Client: The target is a glyoxalase from Bacteroidota: MNMKVNGILESALYFDDIEEAASFYKNLFDFETLIQNERLIALNIADKQVLLLFKKESSLSPITLPGGGIIPPHDGSGPVHIAFSISSDSYDDWLTRLANHHIETESTVEFNEGRSIYFRDPGNHLVELATPGIWKGLD

The starting nanobody, numbered sequentially, is: QVQLQESGGGLVQAGGSLRLSCAVSGIVIRIFNNYWYRQAPGKQRELVAIIRSDGSINYADSAKGRFTISRDNTKNTVYLQMDNLKPEDTAVYYCNALFKEFDYWGQGTQVTVSS

Co-folded model of the target and the binder:
């Protein structure tokens, strides 16, 4: 038997306005919405991961599921950081896309054989687009 | 916003067929368990058919052999094929999608089976 994780399945970001946050990510990245209500919106990331956009202070009580299971409380604030991987040959296209969406590039960085673009989402969280080559042997 | 929109109901003679559709927007139905329910006047709402996220299917006894539930994930739509309809199938039919605490209902579509 192999007792290993297979990767990060979910990442969570917290916002005052999750509709605004979802619009930002969906318009920029074309992510599809998996589920949504007033507490959270979940986005499909490349059919591999889930990005959860939680409304701040909306998960402070346990949630009982129809089958009786319980989701314990949680919350978060910012600004925090998340990165999405992009291909090296799409780097310039992403710079152009950000400009076309009126998203200011706060910084660009080159490290090792990789490059990163940094900008902010509506919750002021730091968003990075990163090419391979930054995390040697992993990207 | 999430919408479940039923269609395909109407008036049909006994022995006839109807195909109900539930078009879904705002969520992705492939991760949900999807249900068809019906409610006749003066009666409690009753389960008709289930298609689960893993594709498994169950039918109420009243529907077995006559009704077929199916799902098209690319069109984000759930179907209920109803064959050999009987007057007792007359009801408003509702689609339902459930994932954890996310519980969505359509507005219903009327099915009327005349003898």
């Amino acid at each position: 038997m192999n007792m290993k994780v297979n990767g990060i399945l979910e990442s969570a970001l917290y916002f005052d306005d999750i509709e605004e946050a979802a619009s930002f990510y969906k318009n920029l990245f074309d992510f599809e919405t998996l589920i949504q209500n007033e507490r959270l919106i979940a986005l499909n990331i490349a059919d591999k991961q889930v990005l959860l956009l939680f409304k701040k202070e909306s998960s402070l009580s346990p949630i009982t599921l129809p089958g009786g299971g319980i989701i314990p409380p949680h919350d978060g604030s910012g600004p925090v950081h998340i990165a999405f991987s992009i291909s090296s040959d799409s780097y310039d296209d992403w710079l152009t896309r950000l400009a076309n969406h009126h998203i200011e590039t706060e910084s660009t960085v080159e490290f090792n054989e990789g490059r990163s673009i940094y900008f902010r989402d509506p919750g002021n969280h730091l968003v990075e687009l990163a090419t391979p080559g930054i995390w040697k042997g992993l990207d | 916003q999430v919408q479940l929109q039923e269609s395909g109901g109407g008036l049909v003679q006994a022995g006839g067929s109807l195909r109900l559709s539930c078009a879904v927007s705002g969520i992705v139905i492939r991760i949900f368990n999807n249900y068809w329910y019906r409610q006749a006047p003066g009666k409690q709402r009753e389960l008709v058919a289930i298609i689960r996220s893993d594709g498994s299917i169950n039918y109420a006894d009243s529907a077995k052999g006559r009704f077929t539930i199916s799902r098209d994930n690319t069109k984000n739509t759930v179907y209920l094929q109803m064959d050999n309809l009987k007057p007792e199938d007359t009801a408003v039919y509702y689609c339902n999608a459930l994932f954890k605490e996310f519980d969505y209902w359509g507005q219903g579509t009327q099915v009327t089976v005349s003898s």

Consultant: All structures and binding outcomes here are computed, with no measurements behind them.

Client: Is L98F+Y104S expected to increase the binder's affinity?

Consultant: No change is expected, so the starting sequence remains the working design. In CDR3, F98 rests against target P66 as leucine does. S104 loses tyrosine's hydrogen bond to the target's Q36 backbone, but a new salt bridge from binder K100 to target E10 may compensate.

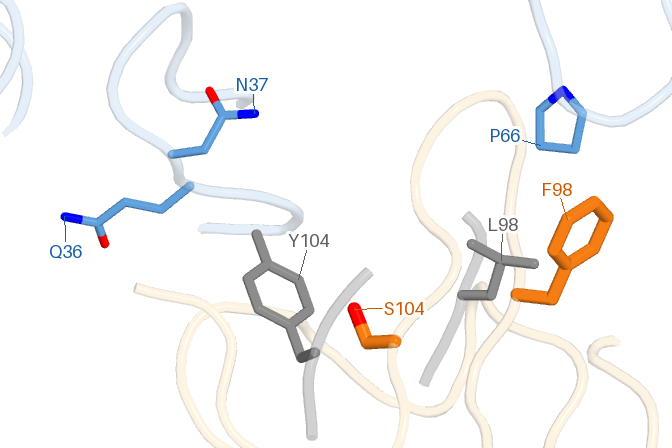
L98F+Y104S beside target Q36, N37 and P66, with old side chains gray, new ones orange and target residues blue. Only one of the repeated predictions is pictured each time, with dashes for its possible hydrogen bonds; the text goes by what most predictions agree on, which may be fewer bonds.

Client: Should G26R be considered a gain-of-binding variant?

Consultant: No, it is predicted to lose binding. The backbone of G26, in CDR1, hydrogen-bonds to target Q36, whereas the arginine variant has no reliable placement. The loop may need glycine's small size or flexibility.

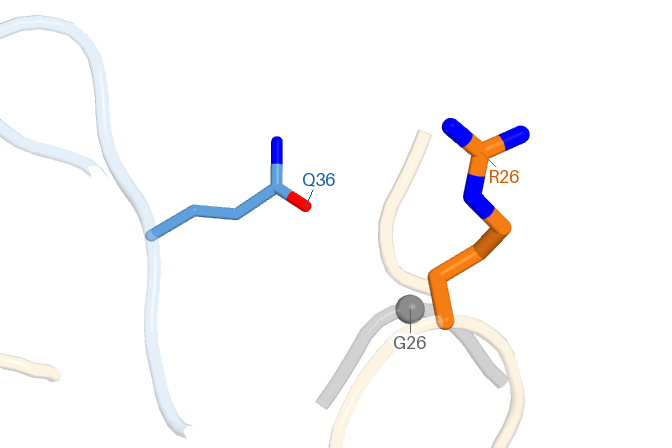
G26R beside target Q36.

Client: If we introduce K100L, should the binder improve?

Consultant: Expect no meaningful change. Either side chain at this CDR3 position leans on target L65, suggesting that lysine's carbon chain already supplies what leucine offers.

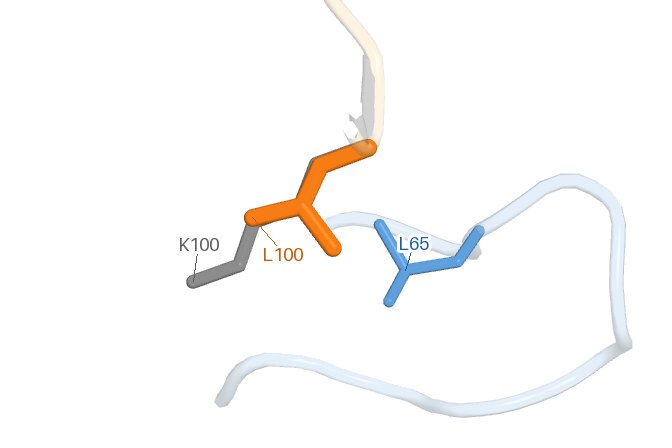
K100L beside target L65.

Client: Is R30G+F32P an upgrade or a downgrade?

Consultant: A large predicted downgrade. In CDR1, R30 forms salt bridges with target E32 and D47, and F32 lies against target I35. The variant cannot be placed with confidence. Lost charge pairing or a distorted loop could be responsible, and the replacements cannot be separated.

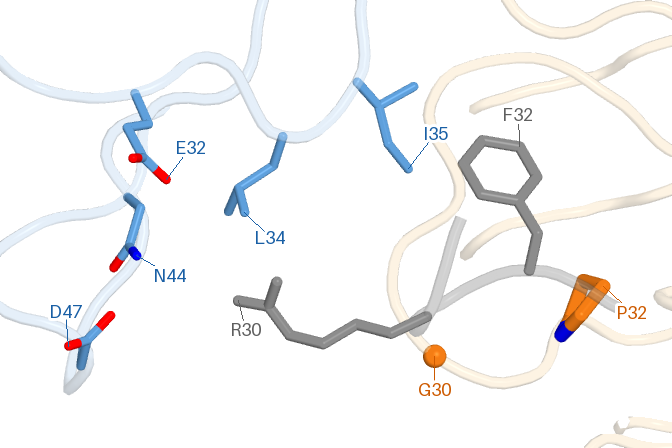
R30G+F32P near target E32, L34, I35 and D47.

Client: How would you describe the impact of F32N+D103N?

Consultant: Positive, most likely, and this becomes the working design. N32 gives up phenylalanine's contact with target I35, while CDR3 position 103 loses a negative charge and makes no lasting contact either way. The contacts do not explain the gain, and neither replacement can take sole credit.

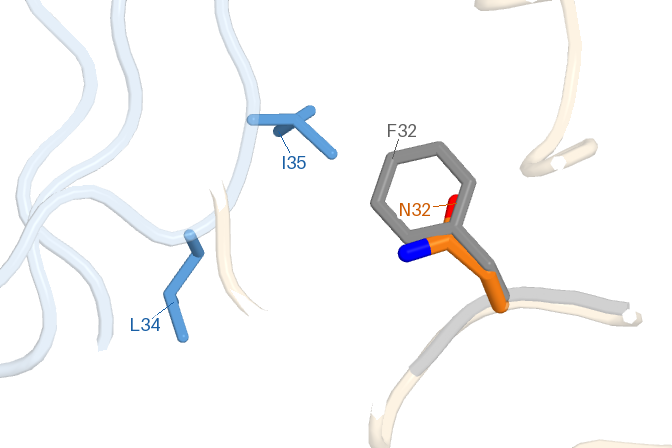
F32N near target L34 and I35.

Client: True or false: R30Y+Y104S weakens binding.

Consultant: False; predicted binding barely shifts, and we keep the working design. Y30 trades arginine's salt bridges for a hydrogen bond to target E32 and packing against target E32 and L34, so a positive charge seems optional here. S104 again loses the bond to target Q36, and binder K100 again pairs with target E10.

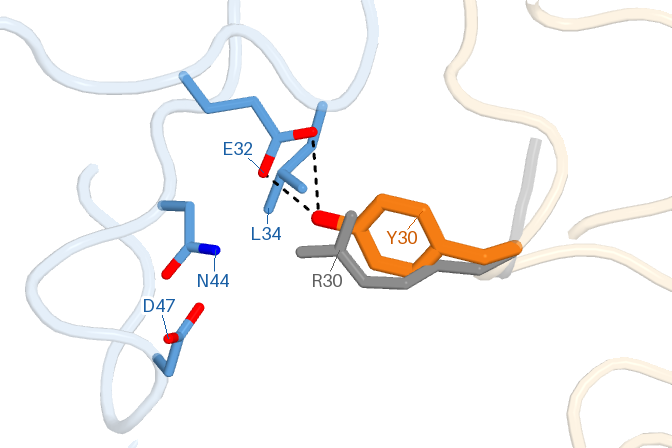
R30Y near target E32, L34 and D47.

Client: Is N34L expected to raise affinity?

Consultant: No change is expected, so it is set aside. Neither asparagine nor leucine at this CDR1 position keeps in touch with the target.

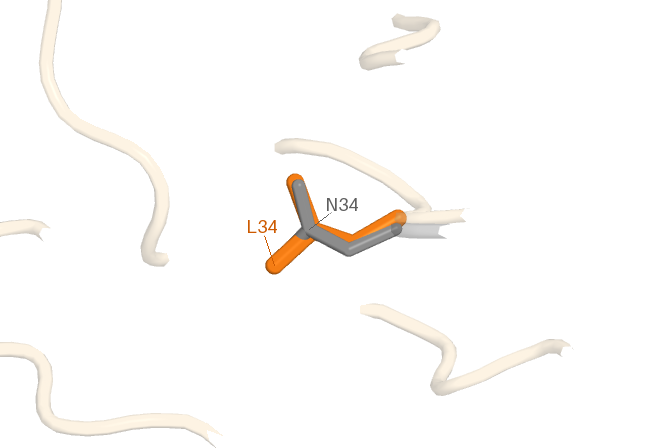
N34L, with no target residue close enough to draw.

Client: Does N32F+K100R gain binding?

Consultant: No, a loss is predicted. F32 regains its contact with target I35, while R100 only grazes target L65 and P66, as lysine does, along with I71. Either replacement could be at fault, but added contact does not guarantee a better prediction.

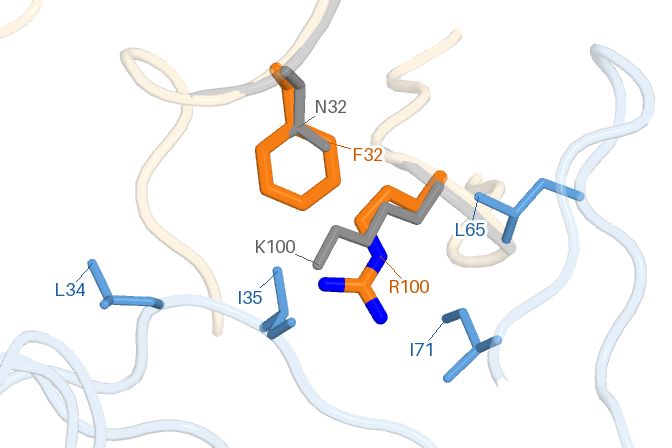
N32F+K100R near target L34, I35, L65 and I71.

Client: Should we expect D54S to improve the binder?

Consultant: Expect no meaningful change. This CDR2 position lies away from the target with either residue, which probably explains why removing its charge matters little.

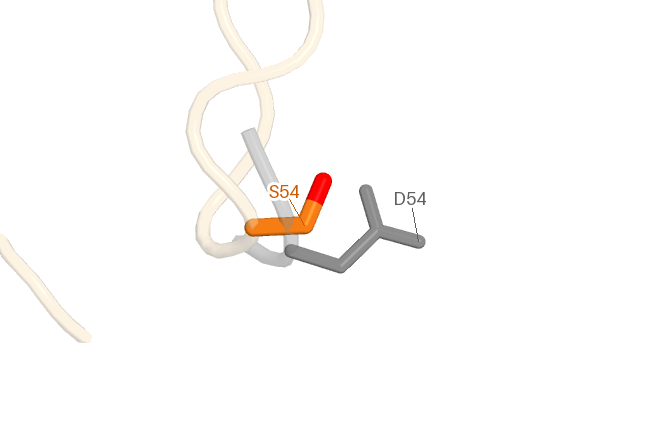
D54S, with no target residue close enough to draw.

Client: Is L98Q an upgrade or a downgrade?

Consultant: A predicted upgrade, and it joins the working design. Leucine by now only brushes target P66, and glutamine makes no persistent contact. A polar side chain may suit this marginal spot better than a hydrophobic one, though no new contact accounts for the gain.

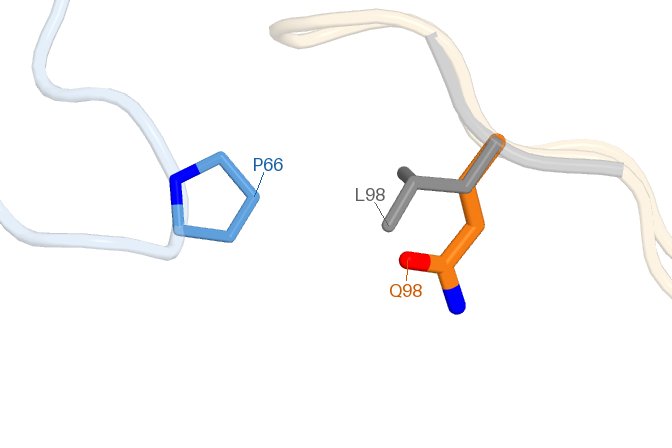
L98Q beside target P66.

Client: What is the impact of E101W+F102V?

Consultant: Strongly negative, most likely. In CDR3, E101 forms a salt bridge with target R39 and touches I63, while F102 nestles among target I35, Q36, N37 and L40. No trustworthy pose emerges for the variant. Tryptophan cannot pair charges and valine fills less space than phenylalanine, so either could contribute.

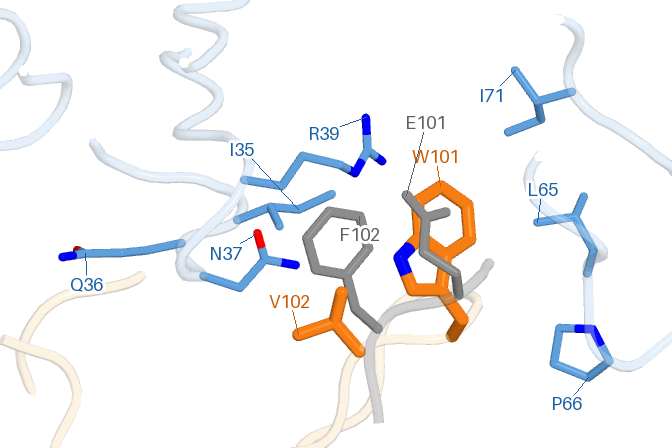
E101W+F102V near target I35, Q36, N37 and R39.

Client: True or false: Y104S alone weakens binding.

Consultant: True, it is predicted to become much weaker. Serine loses the bond to target Q36, and binder V2 and I27 lose their packing on target Q36 and L34. Tyrosine may brace this edge of the interface. The earlier pairs containing Y104S hold level, perhaps helped by the bridge from binder K100 to target E10, which does not appear here.

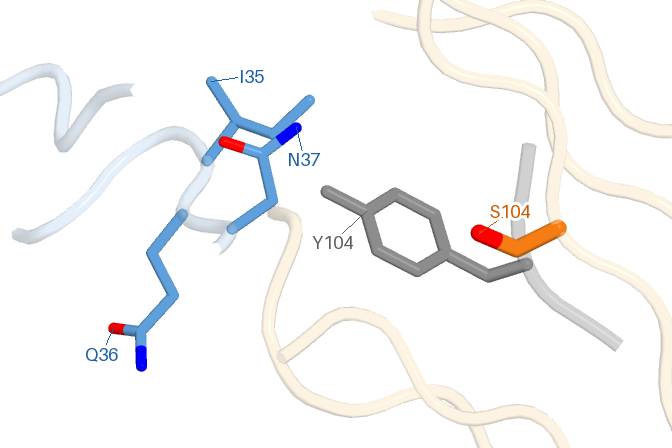
Y104S near target I35, Q36 and N37.

Client: Is N32Y expected to increase affinity?

Consultant: No; a large decrease is expected. Asparagine only skims target I35, while tyrosine hydrogen-bonds to the target's L34 backbone. However, binder V28 shifts its backbone pairing from target L34 to T33, and binder G26 and F102 lose contacts with target Q36. The ring seems to push CDR1 out of register with the target strand.

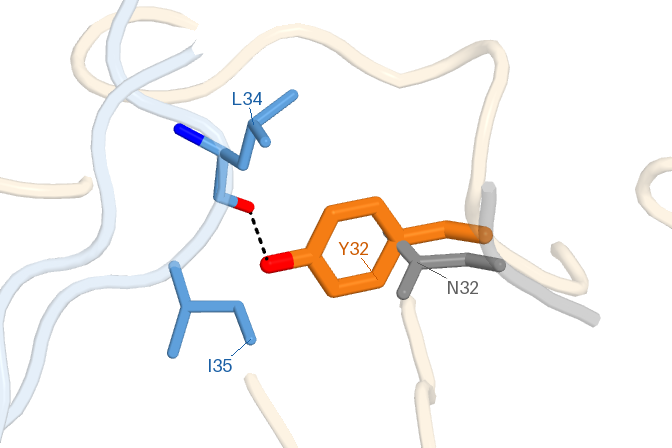
N32Y beside target L34 and I35.

Client: Should N34L+R52K be considered a gain-of-binding variant?

Consultant: Yes, a gain is predicted, and both enter the working design. Neither position, in CDR1 and CDR2 respectively, holds a target contact before or after, so any effect is presumably indirect. N34L alone is neutral in an earlier design, but R52K is untested alone, leaving the credit uncertain.

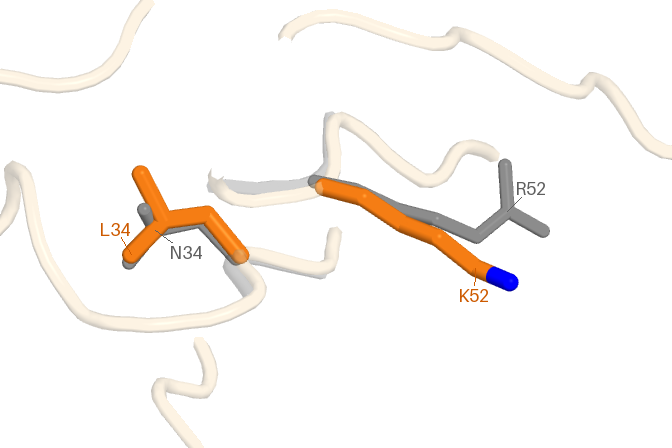
N34L+R52K, with no target residue close enough to draw.

Client: If we introduce G26Y+F102N, should the binder improve?

Consultant: No, expect a steep decline. G26 bonds to target Q36 and F102 fills the patch around target I35 and L40, but the variant has no dependable pose. Bulk at 26 may crowd the loop, and a small polar residue at 102 would cover that patch poorly.

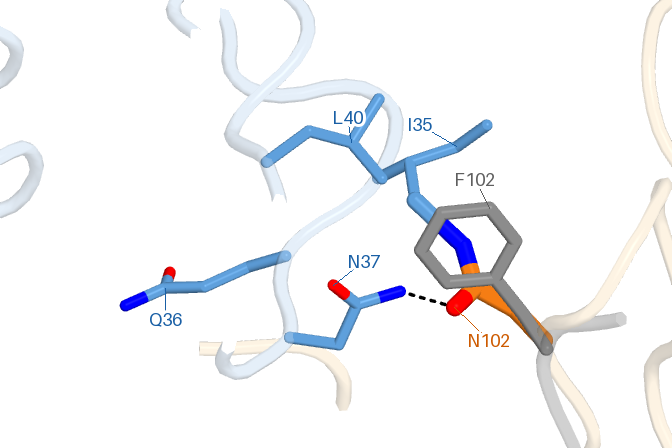
G26Y+F102N, showing F102N near target I35, Q36, N37 and L40.

Client: Is Y104F an upgrade or a downgrade?

Consultant: Neither; the prediction is a sideways move, so tyrosine stays. Phenylalanine loses the hydrogen bond to target Q36 but keeps the packing on target I35 that tyrosine now makes. Set beside serine alone, this suggests the ring matters more than the hydroxyl.

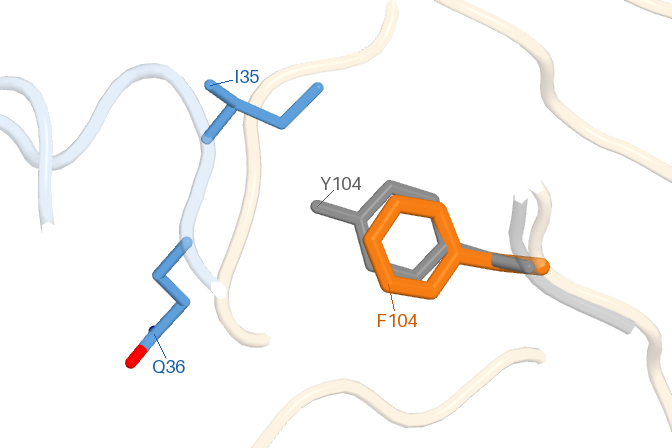
Y104F beside target I35 and Q36.

Client: How would you describe the impact of I31Y+F102R?

Consultant: Very negative, most likely. I31, in CDR1, sits against target L34 and I35, with F102 also against target I35, and the variant's placement is uncertain. Tyrosine may be too bulky, or arginine's charge may be unwelcome among hydrophobic residues.

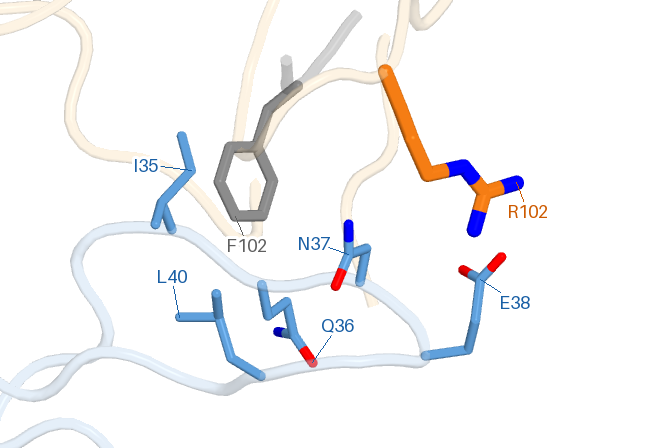
I31Y+F102R, showing F102R laid onto the earlier design's pose near target I35, Q36, N37 and L40.

Client: Which design comes out best overall?

Consultant: The one carrying F32N+N34L+R52K+L98Q+D103N is predicted to bind far better than the start, with moderate confidence in its interface: QVQLQESGGGLVQAGGSLRLSCAVSGIVIRINNLYWYRQAPGKQRELVAIIKSDGSINYADSAKGRFTISRDNTKNTVYLQMDNLKPEDTAVYYCNAQFKEFNYWGQGTQVTVSS

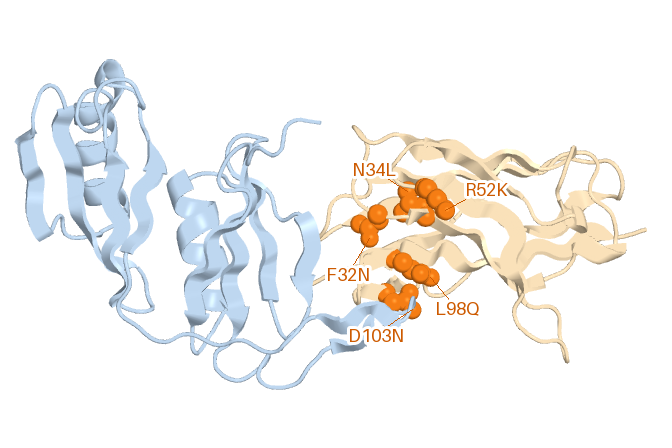
The final complex, with the target pale blue, the binder pale orange and changed side chains as orange spheres.

Client: What does this target want from a binder?

Consultant: The predictions favor covering the target strand around L34, I35 and Q36. Binder I27, V28, I31, F99 and F102 supply hydrophobic packing, while the backbones of V28 and G26 hydrogen-bond to target L34 and Q36. Alongside, binder E101 pairs with target R39, and binder R30 with target E32, although tyrosine appears tolerable at 30.

They favor glycine at binder position 26, an aromatic ring at 104, and polar residues at the marginal positions 32 and 98. They argue against large residues at 26, rings at 32, and replacing F102, though every F102 replacement comes with a second change. The predicted gains all come without new contacts from the replaced residues, so the favored approach is to preserve the core and adjust its surroundings.